The starting design is an 85-residue minibinder modelled against a bacterial two-component system response regulator, or possibly one domain of it.

Target sequence: MSTEGKKKVLVVEDNPIFSKMLKARLMSAGFEVIIEEDGLTGYNTALKAEPDVILLDLMLPRMDGHKVCRLLKFSSKFQNVPVIILTSRDLEEDAELAKKNGADAFVVKTTRTDVLMGVINTLLSKAELKKNAV

Starting binder: MKKWAKELFEKALEKARREGRRYIEIDADELRRYSGSDASPGELVALLLVAAFESDLFSEIAMIAPVGDDPDNVRVRIFVKDPND

The predicted pose of the binder on its target:
């Protein structure tokens, strides 16, 4: 049975109210969505499920989102997979570290959901162009 | 690339250079004015990011946050490549 050509989004977020809302919005937009609640399981799921884009909260139990982002972007397998950092705080130090670790976008969680969707779609298109160029 | 985007980016780059910043910063209200578009904030941000990518300005991270308490105005910071980095 052939699968649909849906893009796969991994959301690593431990707040169940926010993650459920985000999953519903992403599914409504036609994405396949996987939710993980801590950084280590998020990283392991990324390796197994090979998502097309990763939404990664910084404030995670066990392994923080900065470390997850760094581990992902050090791997050549994931260098072209967009990683979007989501944060409840607009701290300059978090933004600079996200940049240093290779995150593709840094989005404050109070941002409108349609803006986040625009960021996701743009980064997916950019990644597709790089994939086809290799 | 559309003429309004080129003018907007040139203005933003000049401001960043004057202020010693390694990023350009554009908000949705500015983009709405330059483009003449009534598009949603999400469509405006996507339009901006695509234009920046096509101009080779979107090579690092984009940082998005609301402007004050206005849910319809978001700011986008796009870090530009520093020749010394």
């Amino acid at each position: 049975m052939s699968t649909e050509g849906k893009k796969k989004v991994l959301v690593v977020e431990d707040n169940p109210i926010f993650s459920k809302m985000l999953k519903a919005r992403l599914m409504s937009a036609g994405f396949e969505v996987i939710i993980e609640e801590d950084g280590l399981t998020g990283y392991n799921t990324a390796l197994k499920a090979e998502p097309d884009v990763i939404l990664l909260d910084l404030m995670l139990p066990r392994m923080d989102g900065h470390k997850v982002c760094r581990l992902l972007k050090f791997s050549s397998k994931f260098q072209n997979v967009p990683v979007i950092i989501l944060t409840s705080r607009d701290l300059e130090e978090d933004a600079e570290l996200a940049k240093k670790n290779g995150a593709d976008a840094f989005v404050v969680k109070t941002t409108r959901t349609d803006v986040l969707m625009g960021v996701i779609n743009t980064l997916l298109s950019k990644a597709e162009l790089k994939k086809n160029a290799v | 690339m559309k003429k309004w985007a080129k003018e907007l980016f040139e203005k933003a780059l000049e401001k960043a250079r004057r202020e010693g910043r390694r990023y350009i910063e554009i908000d949705a209200d500015e983009l709405r004015r330059y483009s003449g578009s009534d598009a949603s904030p999400g469509e405006l941000v996507a339009l901006l990011l695509v234009a920046a990518f096509e101009s080779d300005l979107f090579s690092e991270i984009a940082m998005i946050a609301p402007v004050g308490d206005d849910p319809d105005n978001v700011r986008v910071r796009i870090f530009v490549k520093d020749p010394n980095d």

The binder's second strand pairs with a target strand, making backbone hydrogen bonds from A62 and I64 to the target's F106 and V108. Its third helix lays V45, L49 and F53 along a target helix bearing V115, V119, T122 and K126, while its third strand reaches the target's D90, E92 and K99. Throughout, residues numbered 90 and above belong to the target.

All structures and binding outcomes here are computational predictions, not measurements.

## Trial 1: S40D and L49V

The S40D/L49V variant is predicted to bind far worse than the starting design, which remains the running best. The binder's S40, in a loop, only grazes the target's D114, while L49 rests against V119 and T122. The variant cannot be placed reliably. Valine may be too short, or aspartate may repel D114, but this pair cannot separate the effects.

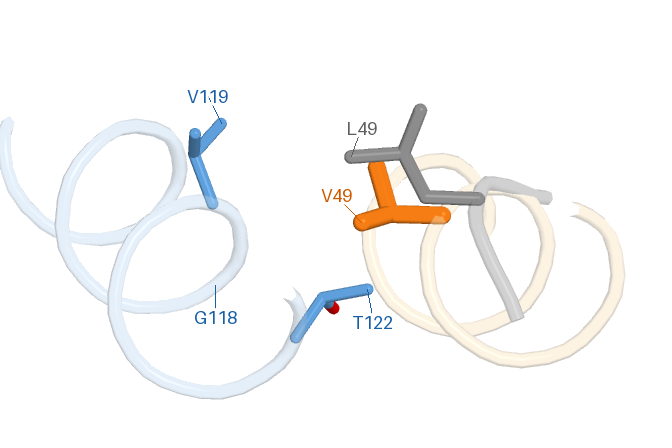
L49V overlaid on the earlier pose, with the old side chain gray, the new one orange and the target's G118, V119 and T122 blue. Dashes in these pictures mark polar contacts in a single prediction; the discussion ignores those that don't recur across predictions.

## Trial 2: D72T

D72T in the binder leaves predicted binding about as it is, and is not kept. The loop aspartate forms a salt bridge with the target's R112, whereas threonine makes no lasting contact. Among other shifts, the binder's P71 gains a backbone hydrogen bond to R112, which may compensate.

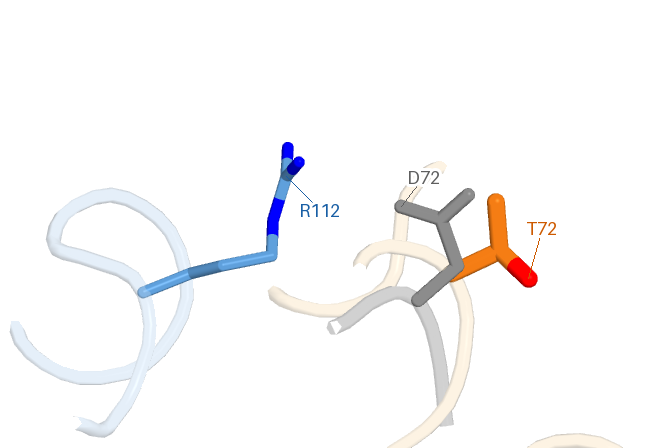
D72T beside the target's R112.

## Trial 3: M63E and I64T

All told, the M63E/I64T variant is expected to bind much more weakly, and is dropped. On the pairing strand, M63 lies against the target's A95 and F106, and I64 against V107 and V119. With both made polar, no dependable binding arrangement emerges. This suggests that the backbone pairing needs support from nonpolar side chains.

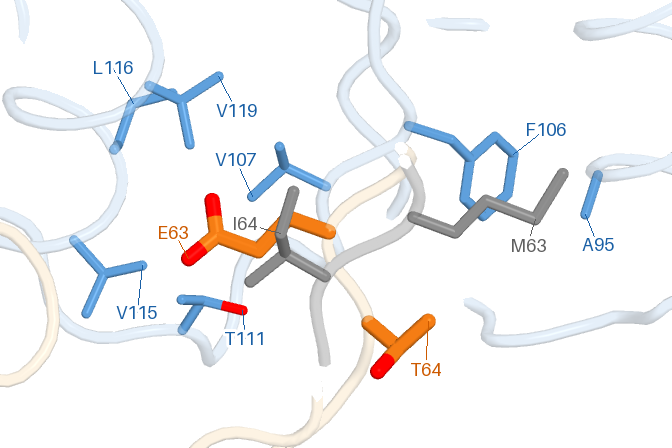
M63E and I64T overlaid on the earlier pose, near the target's A95, F106, V107 and V119.

## Trial 4: P41K

With P41K, modelled binding deteriorates versus the running best, so proline stays. In the third helix, P41 sits against the target's R112. Lysine still touches that arginine but brings a positive charge close to it, making repulsion a likely cause. The binder's R22 also loses its salt bridge to E96, although that happens in trial 2 without a net cost.

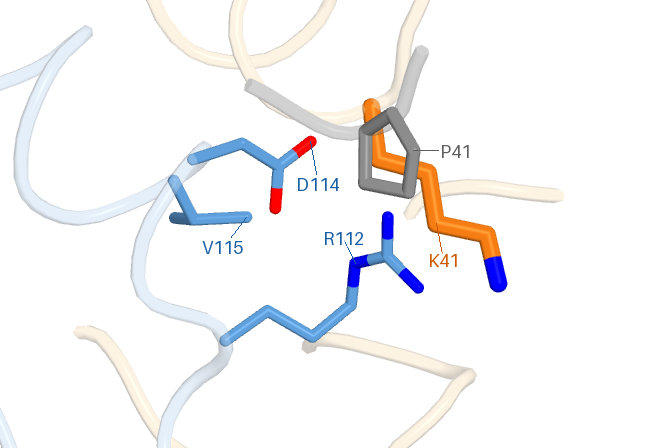
P41K with the target's R112, D114 and V115.

## Trial 5: I64E and D72M

If you make I64E and D72M in this binder, predicted binding goes down sharply, and neither is kept. I64 normally nestles against the target's V107 and V119, and D72 pairs with R112, but the variant has no trustworthy placement. Since losing that salt bridge is tolerated in trial 2, the likelier problem is burying a charge at position 64.

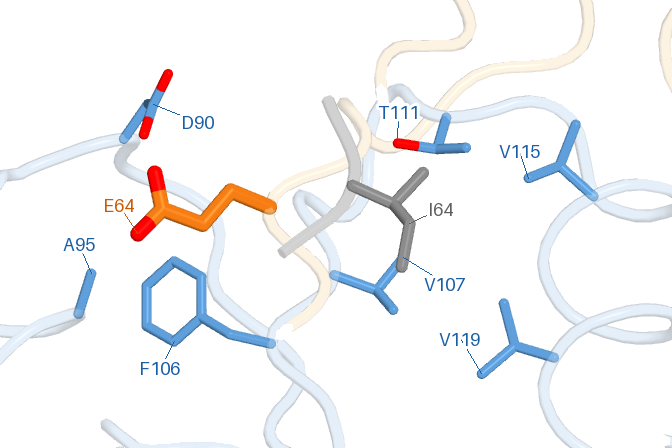
I64E overlaid on the earlier pose, near the target's F106, V107, V115 and V119.

## Trial 6: V50I and V74A

Binding-wise, the V50I/V74A variant is computed to be essentially unchanged, and the running best stands. Helix position 50 only brushes the target's T122 with either side chain. On the third strand, alanine preserves the contact that V74 makes with the target's V115, so a smaller nonpolar residue appears acceptable there.

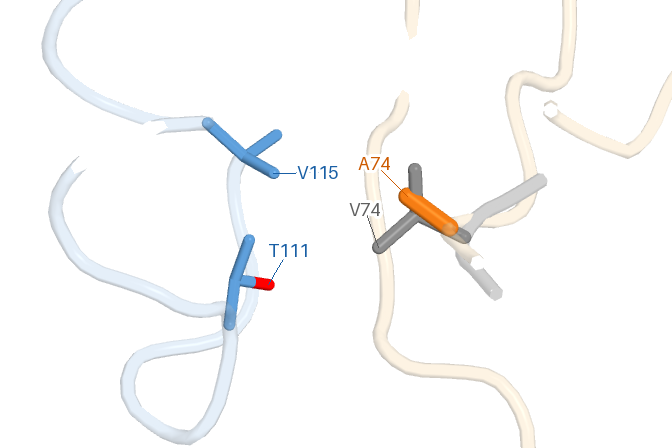
V74A beside the target's T111 and V115.

## Trial 7: V74K

The V74K variant is one to drop, with far worse predicted binding. Valine provides a nonpolar partner for the target's V115, and with lysine the binder finds no convincing position. Read alongside trial 6, this suggests that the site can accept a smaller side chain but not a long, charged one.

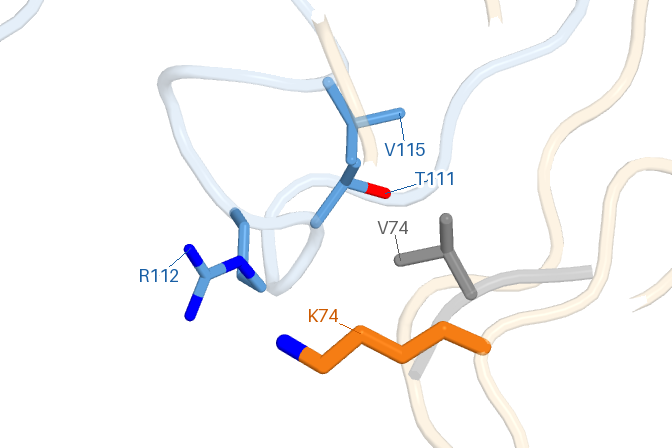
V74K with the target's T111, R112 and V115.

## Trial 8: L49T

L49T in the binder weakens predicted binding and is set aside. Leucine extends from the third helix to the target's V119 and T122, whereas threonine loses V119 and only skims T122. Shorter, more polar and branched next to the backbone, it probably leaves the space between the helices poorly filled.

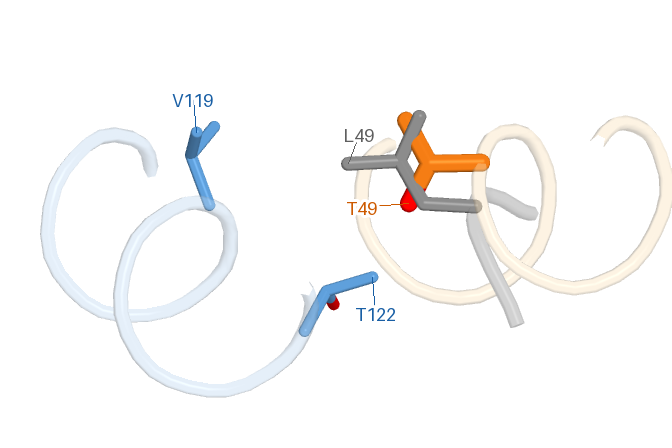
L49T opposite the target's V119 and T122.

## Trial 9: F53W and I64Q

Overall, the F53W/I64Q variant is expected to bind far more weakly, and is discarded. Beforehand, F53 leans on the target's K126 and I64 on V107 and V119; afterwards, the complex is too uncertain to read. Tryptophan may be too bulky, but glutamine fits an emerging pattern: each variant with a polar residue at 64 fares badly, though always with a second mutation present.

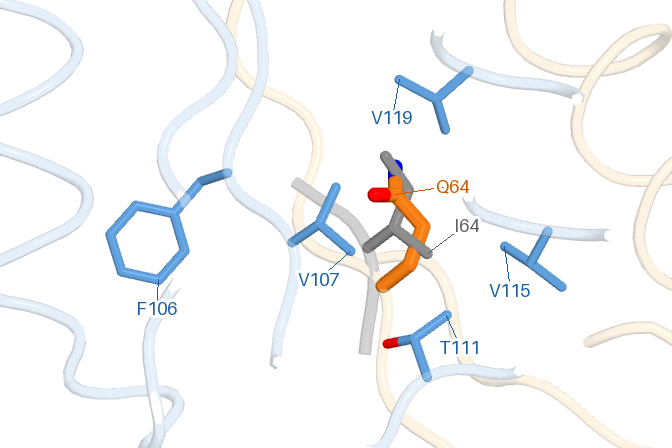
I64Q among the target's F106, V107, T111, V115 and V119.

## Trial 10: E60K and A65E

With E60K and A65E, computed binding deteriorates greatly, leaving the running best in place. The binder's loop residue E60 lies just within reach of the target's K99, D104 and K126, and A65 on the pairing strand touches V108. No reliable geometry emerges for the variant. A lysine near other lysines and a glutamate against valine are both plausible liabilities.

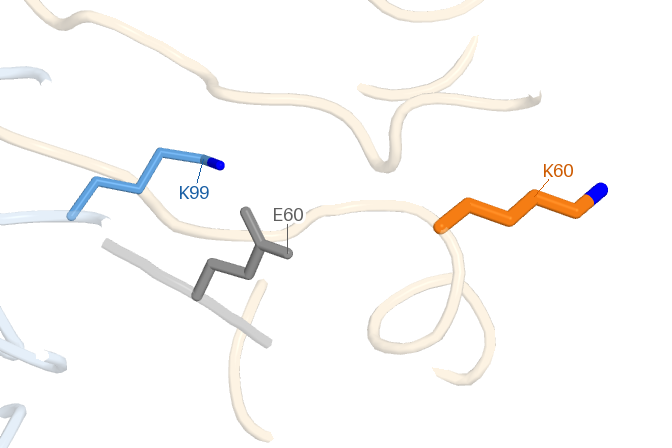
E60K overlaid on the earlier pose, beside the target's K99.

## Trial 11: F79W

Make F79W in this binder and predicted binding goes up, giving a new running best. On the third strand, phenylalanine rests against the target's K99. Tryptophan retains that contact, spreads onto E96 and hydrogen bonds to it. Its larger ring carries an NH donor that phenylalanine lacks, and these additions apparently outweigh the loss of the salt bridge between the binder's R22 and E96.

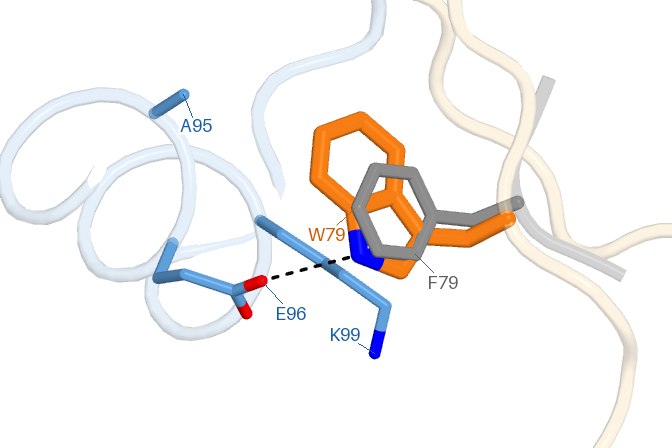
F79W with the target's A95, E96 and K99.

## Trial 12: L49M and A62V

In predicted binding, the L49M/A62V variant is improved, and both mutations join F79W in the running best. Flexible methionine keeps leucine's contacts with the target's V119 and T122 and also reaches L123. On the pairing strand, V62 keeps the backbone hydrogen bond to F106, adds backbone pairing with D104 and settles against A105. The binder's E60 also no longer sits close to the like-charged D104. Either mutation, or both, could account for the gain.

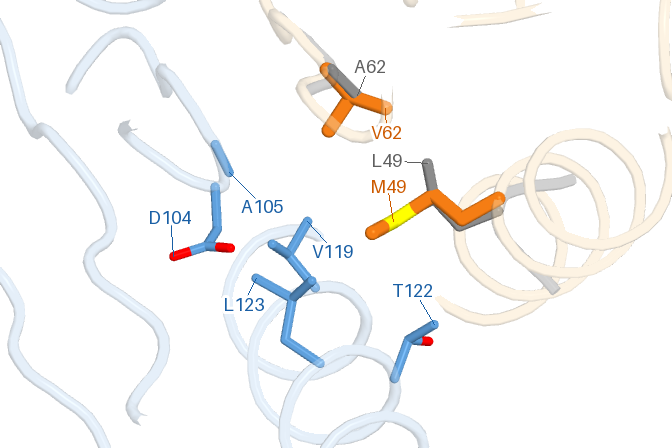
L49M and A62V with the target's D104, A105, V119, T122 and L123.

## Trial 13: Y23K and A46S

The Y23K/A46S variant is predicted to bind worse and is dropped. Both original residues make only marginal contact. K23, on the first strand, now forms a salt bridge with the target's E92, and S46, in the third helix, hydrogen bonds to T122 and the backbone of G118. However, the binder's E60 loses the salt bridges it makes to K126 and K130 in the running best. The new polar contacts may not repay that loss and the cost of shedding water.

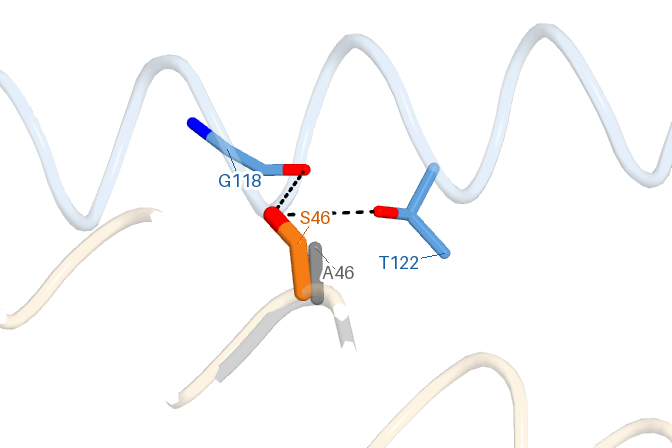
A46S beside the target's G118 and T122.

## Trial 14: I61D and R77H

I61D and R77H in the binder greatly weaken modelled binding and are not retained. Loop residue I61 tucks against the target's A98, K99, A103 and D104, while R77 on the third strand pairs with E92. The variant has no clear docking position. Aspartate would put charge in a partly nonpolar site near D104, and mostly neutral histidine would be a poor salt bridge partner, so both may contribute.

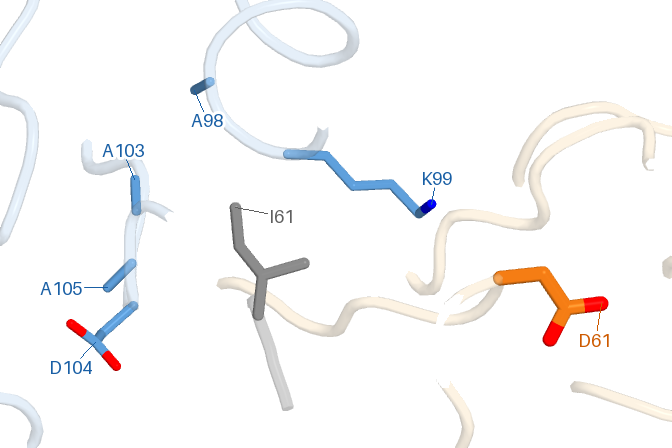
I61D overlaid on the earlier pose, among the target's A98, K99, A103, D104 and A105.

## Trial 15: A46L and F53T

All told, the A46L/F53T variant is computed to bind much more weakly, and is rejected. F53 covers the target's L123 and K126, but threonine holds no stable contact. Leucine at 46, like alanine, hardly meets T122. The binder's M49 also loses V119 and L123, and V62 loses its backbone pairing with D104. Removing the ring, adding bulk at 46, or both may disturb how the helix sits.

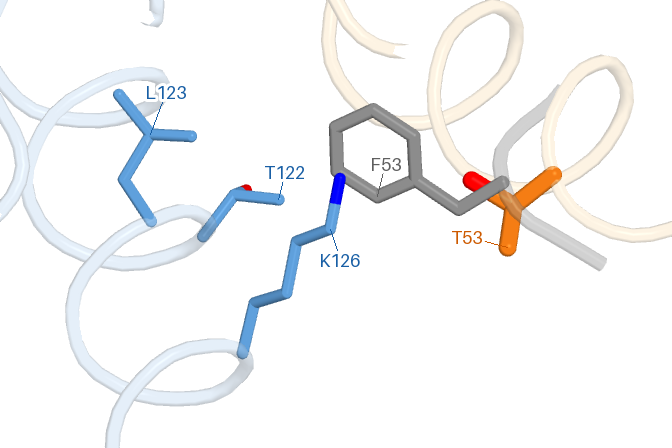
F53T opposite the target's T122, L123 and K126.

## Trial 16: P41L and I64V

With P41L and I64V, predicted binding improves, and both enter the running best. L41 keeps proline's contact with the target's R112 and adds V115, which the binder's V74 no longer touches. V64 preserves the backbone pairing with F106 and V108 and the contact with V107. The binder's P71 also gains a backbone hydrogen bond to R112. Leucine's extra nonpolar reach is a plausible explanation, though neither mutation is tested alone.

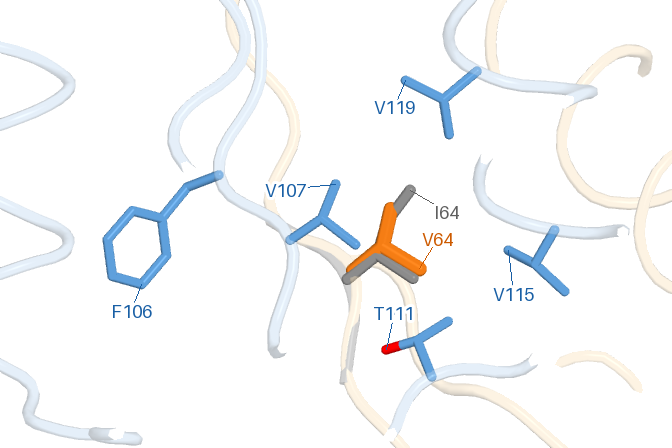
I64V among the target's F106, V107, T111, V115 and V119.

## Trial 17: M49I and V62K

If you make M49I and V62K, predicted binding falls steeply, so the running best is retained. The binder adopts a different pose. I49 touches the target's V119 but lacks methionine's contacts with T122 and L123. K62 gives up valine's pairing with D104 and F106 and its contact with A105, ending up at the fringe of D90.

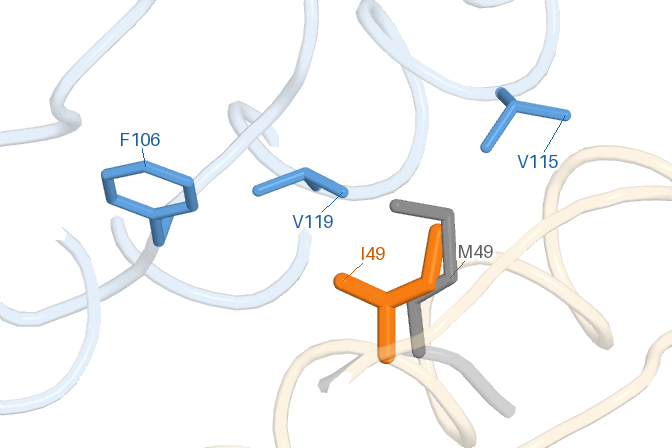
M49I near the target's F106, V115 and V119, with the earlier binder overlaid on the variant's pose.

## Trial 18: V62K

Binding-wise, the variant with V62K alone is predicted to be severely impaired, and is dropped. The pose again changes, with lysine forming a salt bridge to the target's D90 in place of valine's contacts with D104, A105 and F106. This mutation is thus enough for a large loss, probably because a long, charged side chain cannot fit beside A105 while the strands stay paired there.

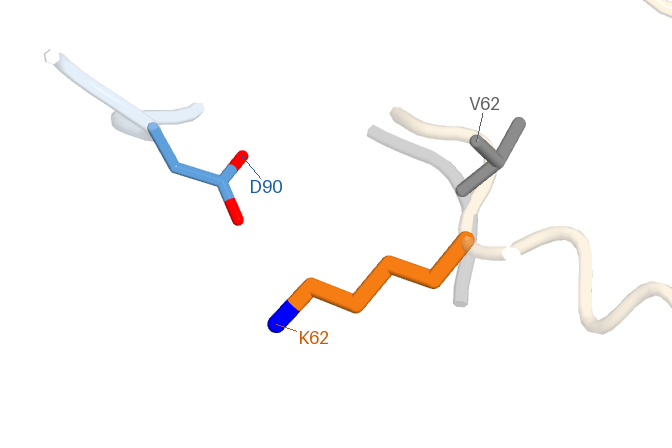
V62K near the target's D90, with the earlier binder overlaid on the variant's pose.

## Trial 19: M49I

The variant with M49I alone is expected to bind worse, so methionine stays. Isoleucine keeps the target's V119 and T122 but misses L123, and the binder's P71 loses its backbone hydrogen bond to R112. Nonpolar character alone seems insufficient here. Like the valine and threonine tried earlier, isoleucine branches next to the backbone, which may limit its reach.

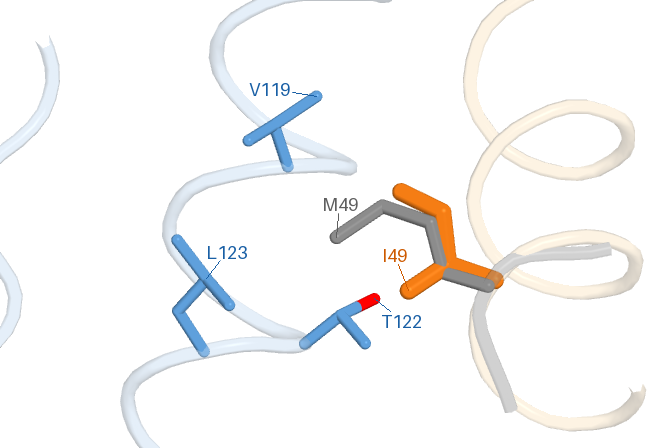
M49I opposite the target's V119, T122 and L123.

## The final design and what the target favors

The best design overall is the one from trial 16, carrying P41L, L49M, A62V, I64V and F79W. It is predicted to bind far better than the starting design, and its interface is modelled with confidence.

Final binder: MKKWAKELFEKALEKARREGRRYIEIDADELRRYSGSDASLGELVALLMVAAFESDLFSEIVMVAPVGDDPDNVRVRIWVKDPND

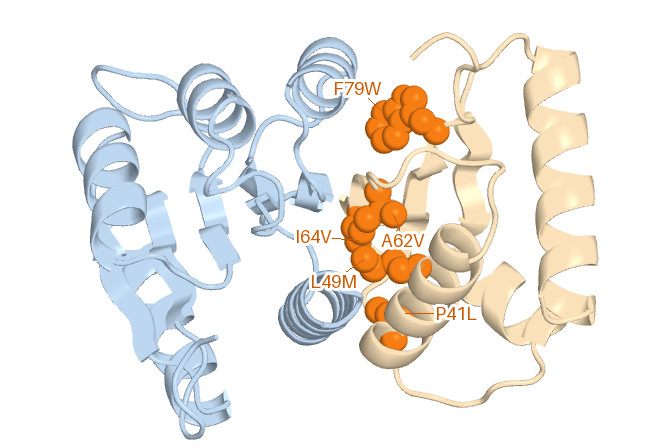
The final complex, with the target pale blue, the binder pale orange and the side chains that differ from the start shown as orange spheres.

The predictions favor a binder whose strand at positions 62 to 65 pairs with the target's D104, F106 and V108 and presents nonpolar side chains. Valine suits 62, valine or isoleucine suits 64, and I61, M63 and A65 supply the surrounding packing. Every variant that puts a polar or charged residue in this stretch fares far worse, although only V62K is tested alone.

Along the target helix, the predictions favor nonpolar side chains with reach: leucine at binder position 41 against V115, methionine at 49 against V119, T122 and L123, and phenylalanine at 53 against L123 and K126. Alanine remains the best supported choice at 46, and a small nonpolar residue at 74.

At the polar rim, they favor tryptophan at 79, which both packs against and hydrogen bonds to the target's E96. The best design also has complementary charges, with E60 facing the target's K126 and K130, R75 facing D90 and R77 facing E92, while the salt bridge from D72 appears dispensable. The changes to avoid are lysine at 41, 62 or 74, side chains that branch next to the backbone at 49, and new polar contacts that come at the expense of existing packing, salt bridges or strand pairing.